Designing a minibinder against a Bacteroidales NlpC/P60 protein

The target is an NlpC/P60 family protein from Bacteroidales. Its binding site is made mostly of loops, with a few helical residues, and mixes basic, aromatic and aliphatic side chains.

Target sequence: MINDLLAEAQKHIGKRYVHGTHGPNTFDCSGFTSYVYKQFGYNLSPGSRIQYTQGTPVSRNELRKGDLVFFTSRSSGKNVGHVGIVWEADNEKGTFKFIHASIRGVRISNFEGYYVPRYIGAKRIINK

Starting 83-residue minibinder: QNEKAIEEIIDFFFDLVDEFELSEKKAKEVEKFLKKNLKKVKNKKEMIRVLIEALKKFGMTEENLDEQFYEENFGEYAKKLFA

Predicted complex (target, then binder):
């Protein structure tokens, strides 16, 4: 199921960021995660702050593909303002890649630079 | 003319481009440019042109930040600005 979920997410790479949208043609960050999970029967809020209350907390060093990862944004202050889906995790090295709707389009990004000081936490929706 | 709408446009613009990590100095220059020029725009096309120019003037380019991106994200603000 997780590999199929990531394959679904991958289909949307390059699609445009439009605030307040949740697919299939354009997405914002939490609209993207909600759309992808909805295709597999999991209903997430289209809002990232509420998404952060869903699922089971995951420790930073226990990430796996499919987990939701949450970040602050400029307008959110210390609160959740951005979200993505773990694409792959290297827990030994403490790094991961995530697929998300950025203003550069739906894309896979490394957990580095801009995102590191903004990391808030992770949630697991599918426990299988 | 509509200073509240202009402030909302500017705030939303900076939320969208935050990942570019503009320096404080550049961010202030972009904000000043936007405040000055958004007062002068007469329609949505001019508003979008000012938004595109703001990033170009300060050295930021991205292929996805084109006319369509700004129309889709800021089109609703045009209604507020020119209402």

All structures and binding outcomes here are computed, not measured. Each mutant is built from and compared with the reference, the best design so far, and its swaps are dropped unless it becomes the new reference. Swaps always name binder residues.

1. Problem: Binder loop residue N64 rests on target R104 and hydrogen-bonds to its backbone. What does N64E do? Solution: Predicted affinity decreases. E64 still touches R104 but forms neither that bond nor a salt bridge, and binder D11 loses target R74. The missing backbone bond may contribute.

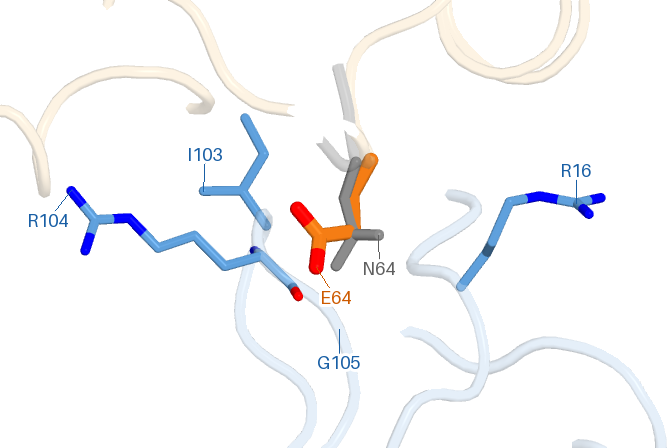
N64E near target R16, I103 and R104, with the old side chain gray, the new one orange and target residues blue. The close-ups each come from a single predicted structure, whose polar contacts are dashed; the text goes by what most predictions agree on, which may be fewer bonds.

2. Problem: In binder helix 1, D15 salt-bridges target R74 and hydrogen-bonds to S75, while binder loop residue E21 touches target Y114. How do D15Q and E21N fare together? Solution: They are predicted to diminish binding. N21 gains a hydrogen bond to target R118, but Q15 merely touches S75. Removing two acids beside arginines may hurt, though their effects cannot be separated.

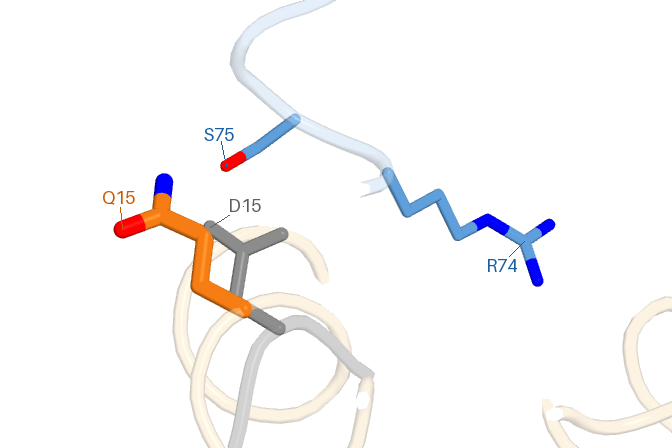
D15Q with target R74 and S75.

3. Problem: Binder D18, in helix 1, touches target R74, hydrogen-bonds to Y114 and salt-bridges R118. Binder E72, in helix 4, contacts target V18. What follows from D18L with E72A? Solution: Predicted affinity decreases sharply, and the binder cannot be placed reliably. Leucine cannot make aspartate's polar bonds, but either swap could be responsible.

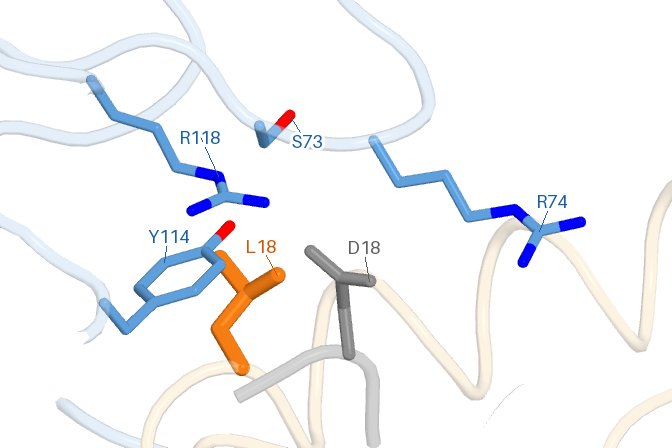
D18L with target R74, Y114 and R118.

4. Problem: Binder V17, in helix 1, has no lasting target contact. Does V17I matter? Solution: It is predicted to boost binding and becomes the reference. I17 makes no lasting contact either, and binder Q68 loses its hydrogen bond to target R16, so the contacts leave the gain unexplained.

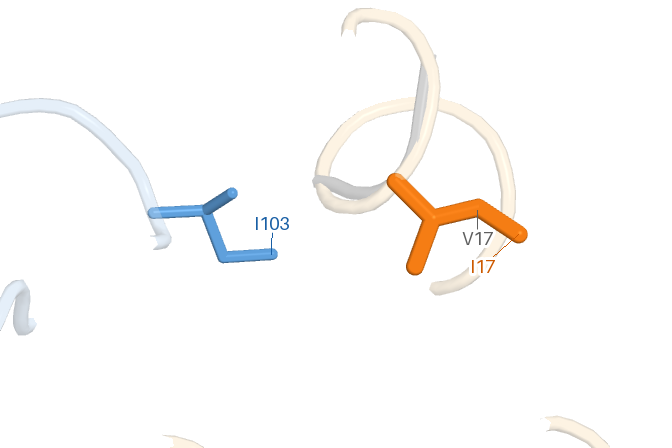
V17I near target I103.

5. Problem: In binder helix 1, F14 lies against target R74, while E19 salt-bridges target R104, hydrogen-bonds to S102 and the I103 backbone, and touches Y114. What do F14I and E19K do? Solution: Predicted affinity decreases steeply, leaving no trustworthy complex. Lysine may repel R104, although losing the aromatic ring could also count.

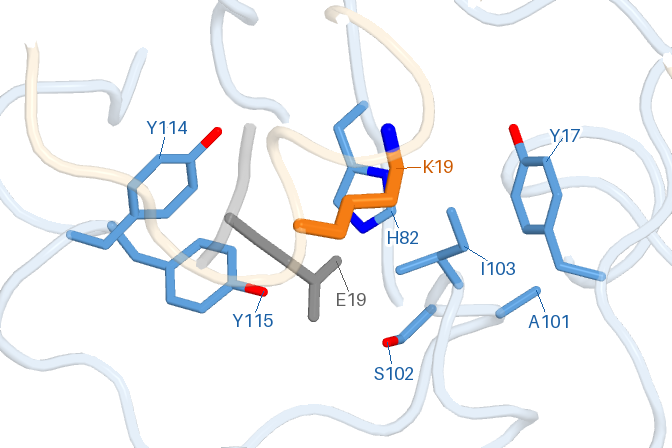
E19K with target S102, I103 and Y114.

6. Problem: Binder E21 sits against target Y114. What happens with E21Q? Solution: This swap is predicted to diminish binding greatly. Q21 keeps the contact, but binder D11, D15 and D18 each lose an interaction with target R74, despite new salt bridges elsewhere. Both amides tried here accompany losses, suggesting that the charge helps position helix 1.

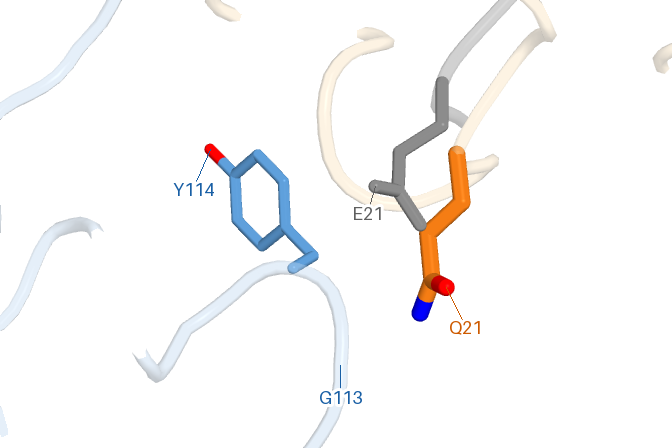
E21Q with target G113 and Y114.

7. Problem: Binder N64 bonds to the backbone of target R104, and binder E72 touches target V18. How does N64G with E72I compare? Solution: Predicted affinity decreases drastically, and no dependable binding arrangement emerges. Glycine removes a bonding side chain and may loosen the loop, but E72I could share the blame.

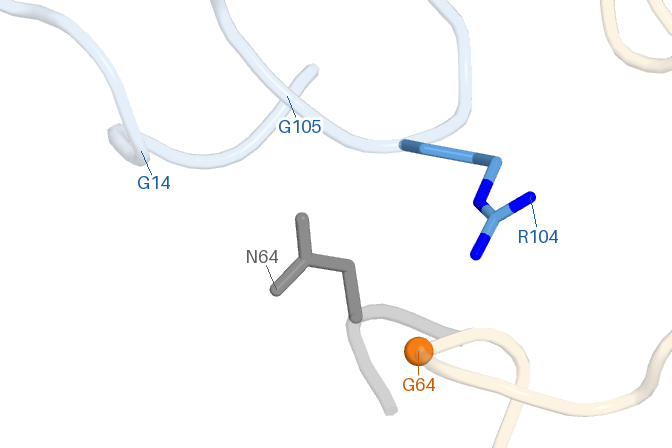
N64G with target G14, R104 and G105.

8. Problem: Binder Q1, at the chain's start, makes no steady contact, whereas N64 engages target R104. What about Q1S with N64R? Solution: Predicted affinity increases, and both swaps enter the reference. S1 also lacks steady contacts. R64 lies along R104 and hydrogen-bonds to the target G14 backbone, despite nearing positive R16. Binder Q68 regains its bond to R16, while D15 loses its salt bridge and E19 its hydrogen bonds. Arginine's reach plausibly helps, but neither swap is tested alone.

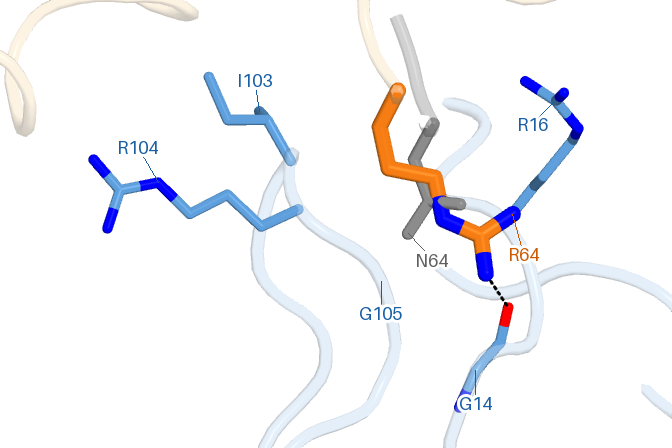
N64R with target G14, R16 and R104.

9. Problem: Binder D11, in helix 1, holds target R74 through a salt bridge and a backbone hydrogen bond. Binder R64 bonds to target G14. What do D11A and R64E bring? Solution: The pair is predicted to diminish binding. A11 loses contact, and E64 only touches target R104. Either loss could matter, and glutamate again fails to bond to the target backbone.

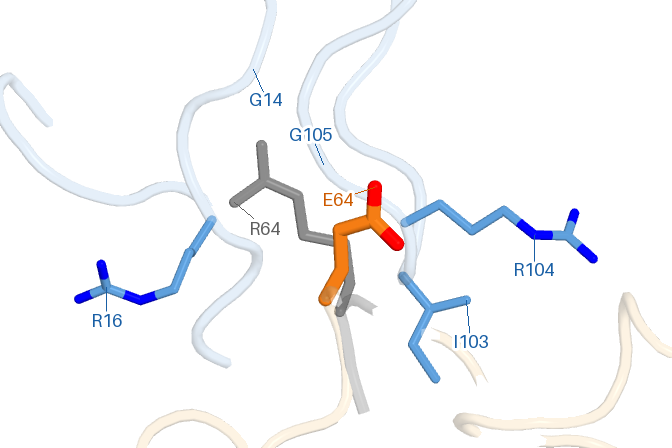
R64E with target G14, R16 and R104.

10. Problem: Binder Q68, in helix 4, rests on target R16 and hydrogen-bonds to it. What is the effect of Q68R? Solution: Predicted affinity is essentially unchanged, so the reference stays. R68 still touches R16, now pairing like charges. A new salt bridge from binder E72 to R16 may compensate.

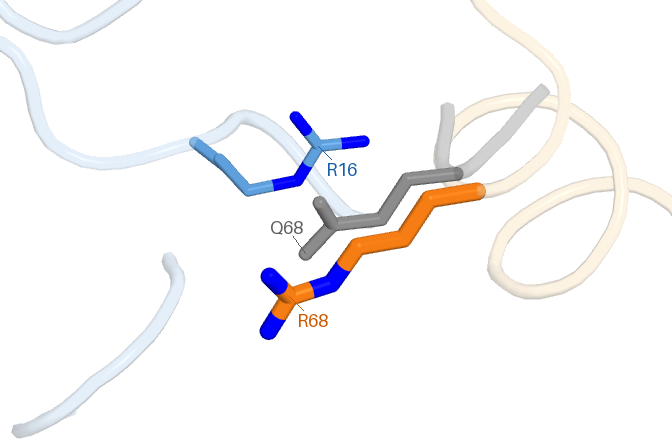
Q68R with target R16.

11. Problem: Binder F14 contacts target R74, and binder D15 hydrogen-bonds to target S75. How do F14Y and D15F perform? Solution: A large decrease in affinity is predicted, with no convincing placement of the binder. Phenylalanine at 15 is bulky and cannot keep those bonds, a plausible cause, though F14Y may contribute.

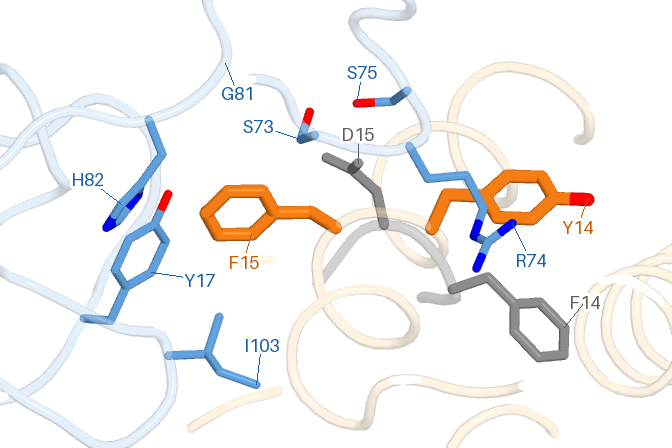
D15F and F14Y with target R74 and S75.

12. Problem: Binder F20, in helix 1, presses against target I103 and R104. What does F20L change? Solution: It is predicted to boost binding and joins the reference. L20 touches only I103, while binder D15 recovers its salt bridge to target R74 and binder E19 its bond to target S102. The smaller hydrophobic group may let the helix settle better.

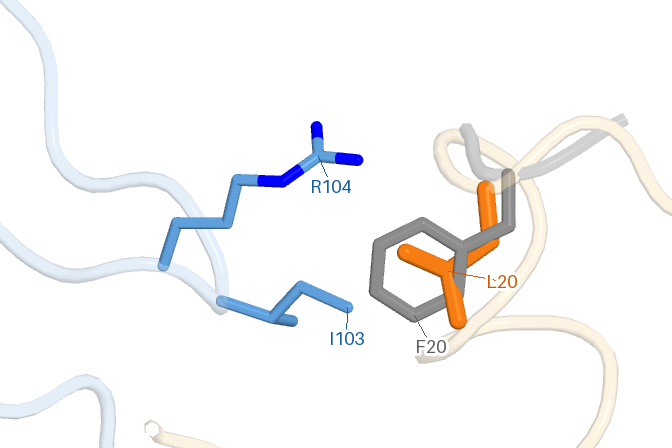
F20L with target I103 and R104.

13. Problem: Binder loop residue E62 salt-bridges target R104. How does E62R fare? Solution: Predicted affinity decreases. R62 brings positive charge beside R104, and replacing attraction with repulsion probably outweighs binder R64's new contacts with target R16.

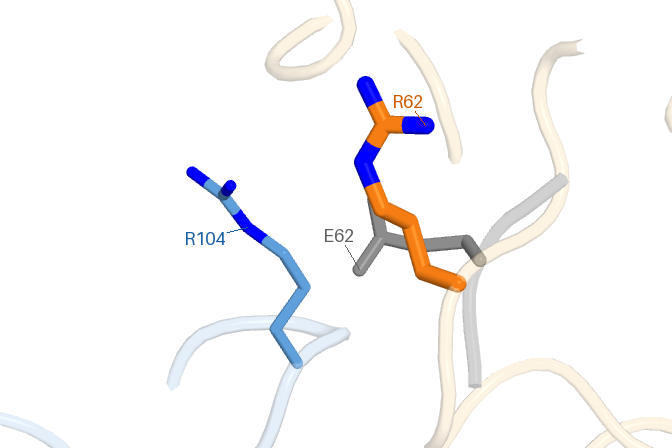
E62R with target R104.

14. Problem: Binder D18 links target R74, Y114 and R118. What comes of D18T? Solution: The mutant is predicted to diminish binding substantially. T18 hydrogen-bonds to Y114 and the R74 backbone, but the R118 salt bridge disappears, as do those from binder D11 and D15 to R74. Together with the D18L mutant, this suggests the position needs negative charge.

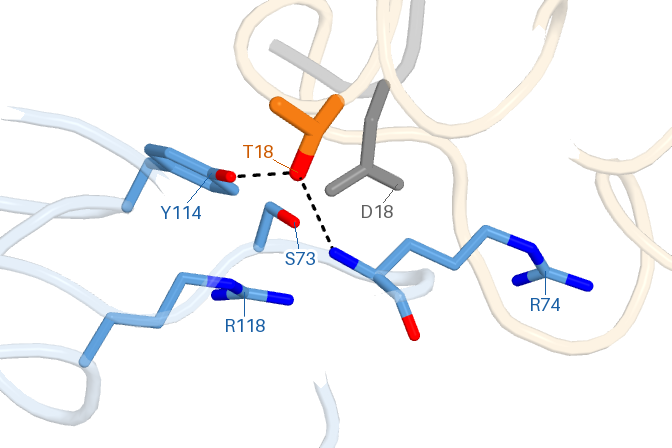
D18T with target S73, R74, Y114 and R118.

15. Problem: Binder E19 bonds to target S102, I103 and R104. What results from E19L? Solution: Predicted affinity decreases heavily. L19 lies against target H82, I103 and Y114 without those bonds, and binder D11, D15 and D18 lose polar contacts too. Glutamate probably anchors the helix in a way that neither leucine nor lysine can.

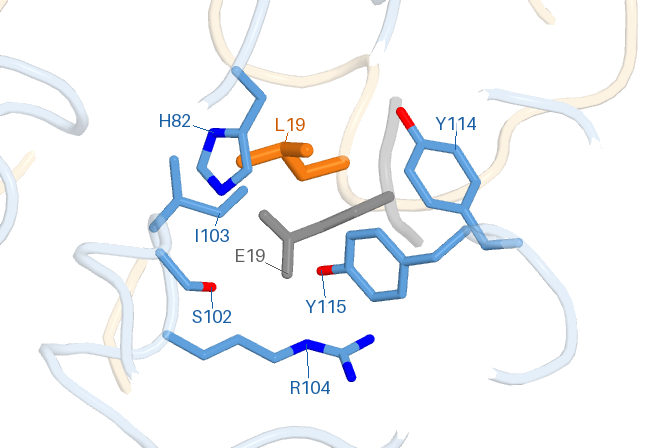
E19L with target H82, S102, I103, R104 and Y114.

16. Problem: Binder L16, in helix 1, nestles against target Y17 and I103. What does L16S do? Solution: It is predicted to diminish binding severely, and the model finds no reliable fit. Small, polar serine probably leaves this hydrophobic patch poorly covered.

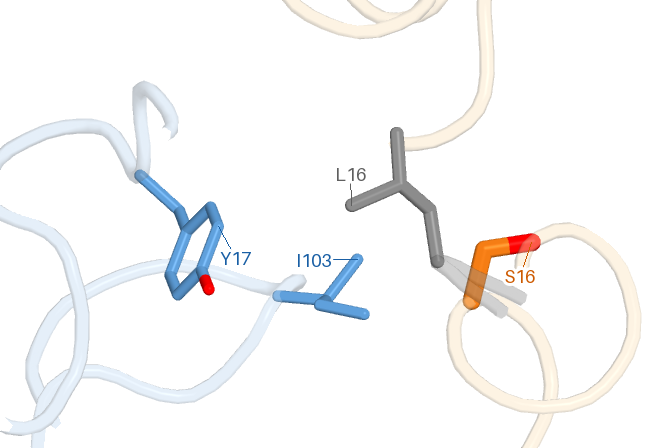
L16S with target Y17 and I103.

The best design overall comes from mutant 12 and carries Q1S, V17I, F20L and N64R. Its interface is modelled with confidence, and its predicted binding is far better than the starting design's.

Final sequence: SNEKAIEEIIDFFFDLIDELELSEKKAKEVEKFLKKNLKKVKNKKEMIRVLIEALKKFGMTEERLDEQFYEENFGEYAKKLFA

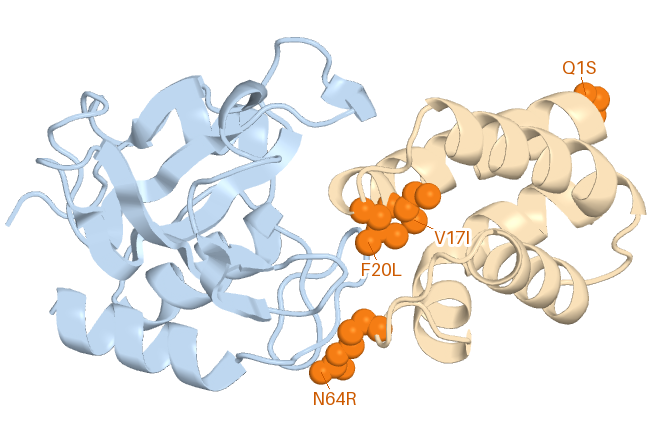
The final complex, with the target pale blue, the binder pale orange and side chains that differ from the start as orange spheres.

For this target, the predictions favor acidic binder residues facing its arginines: D18 toward R118, E19 and E62 toward R104, and, on less direct evidence, D11 and D15 toward R74. Binder E21 is also best kept acidic. Around target Y17 and I103, they favor hydrophobic packing, with leucine at binder positions 16 and 20, and isoleucine at 17 helps for unclear reasons. Binder position 64 appears to want a side chain that donates a hydrogen bond to the target backbone, with arginine in the best design, while 68 tolerates glutamine or arginine. The predictions argue against neutralizing or reversing the acids at 18, 19, 21 and 62, putting serine at 16, or adding glutamate at 64 simply because arginines lie nearby.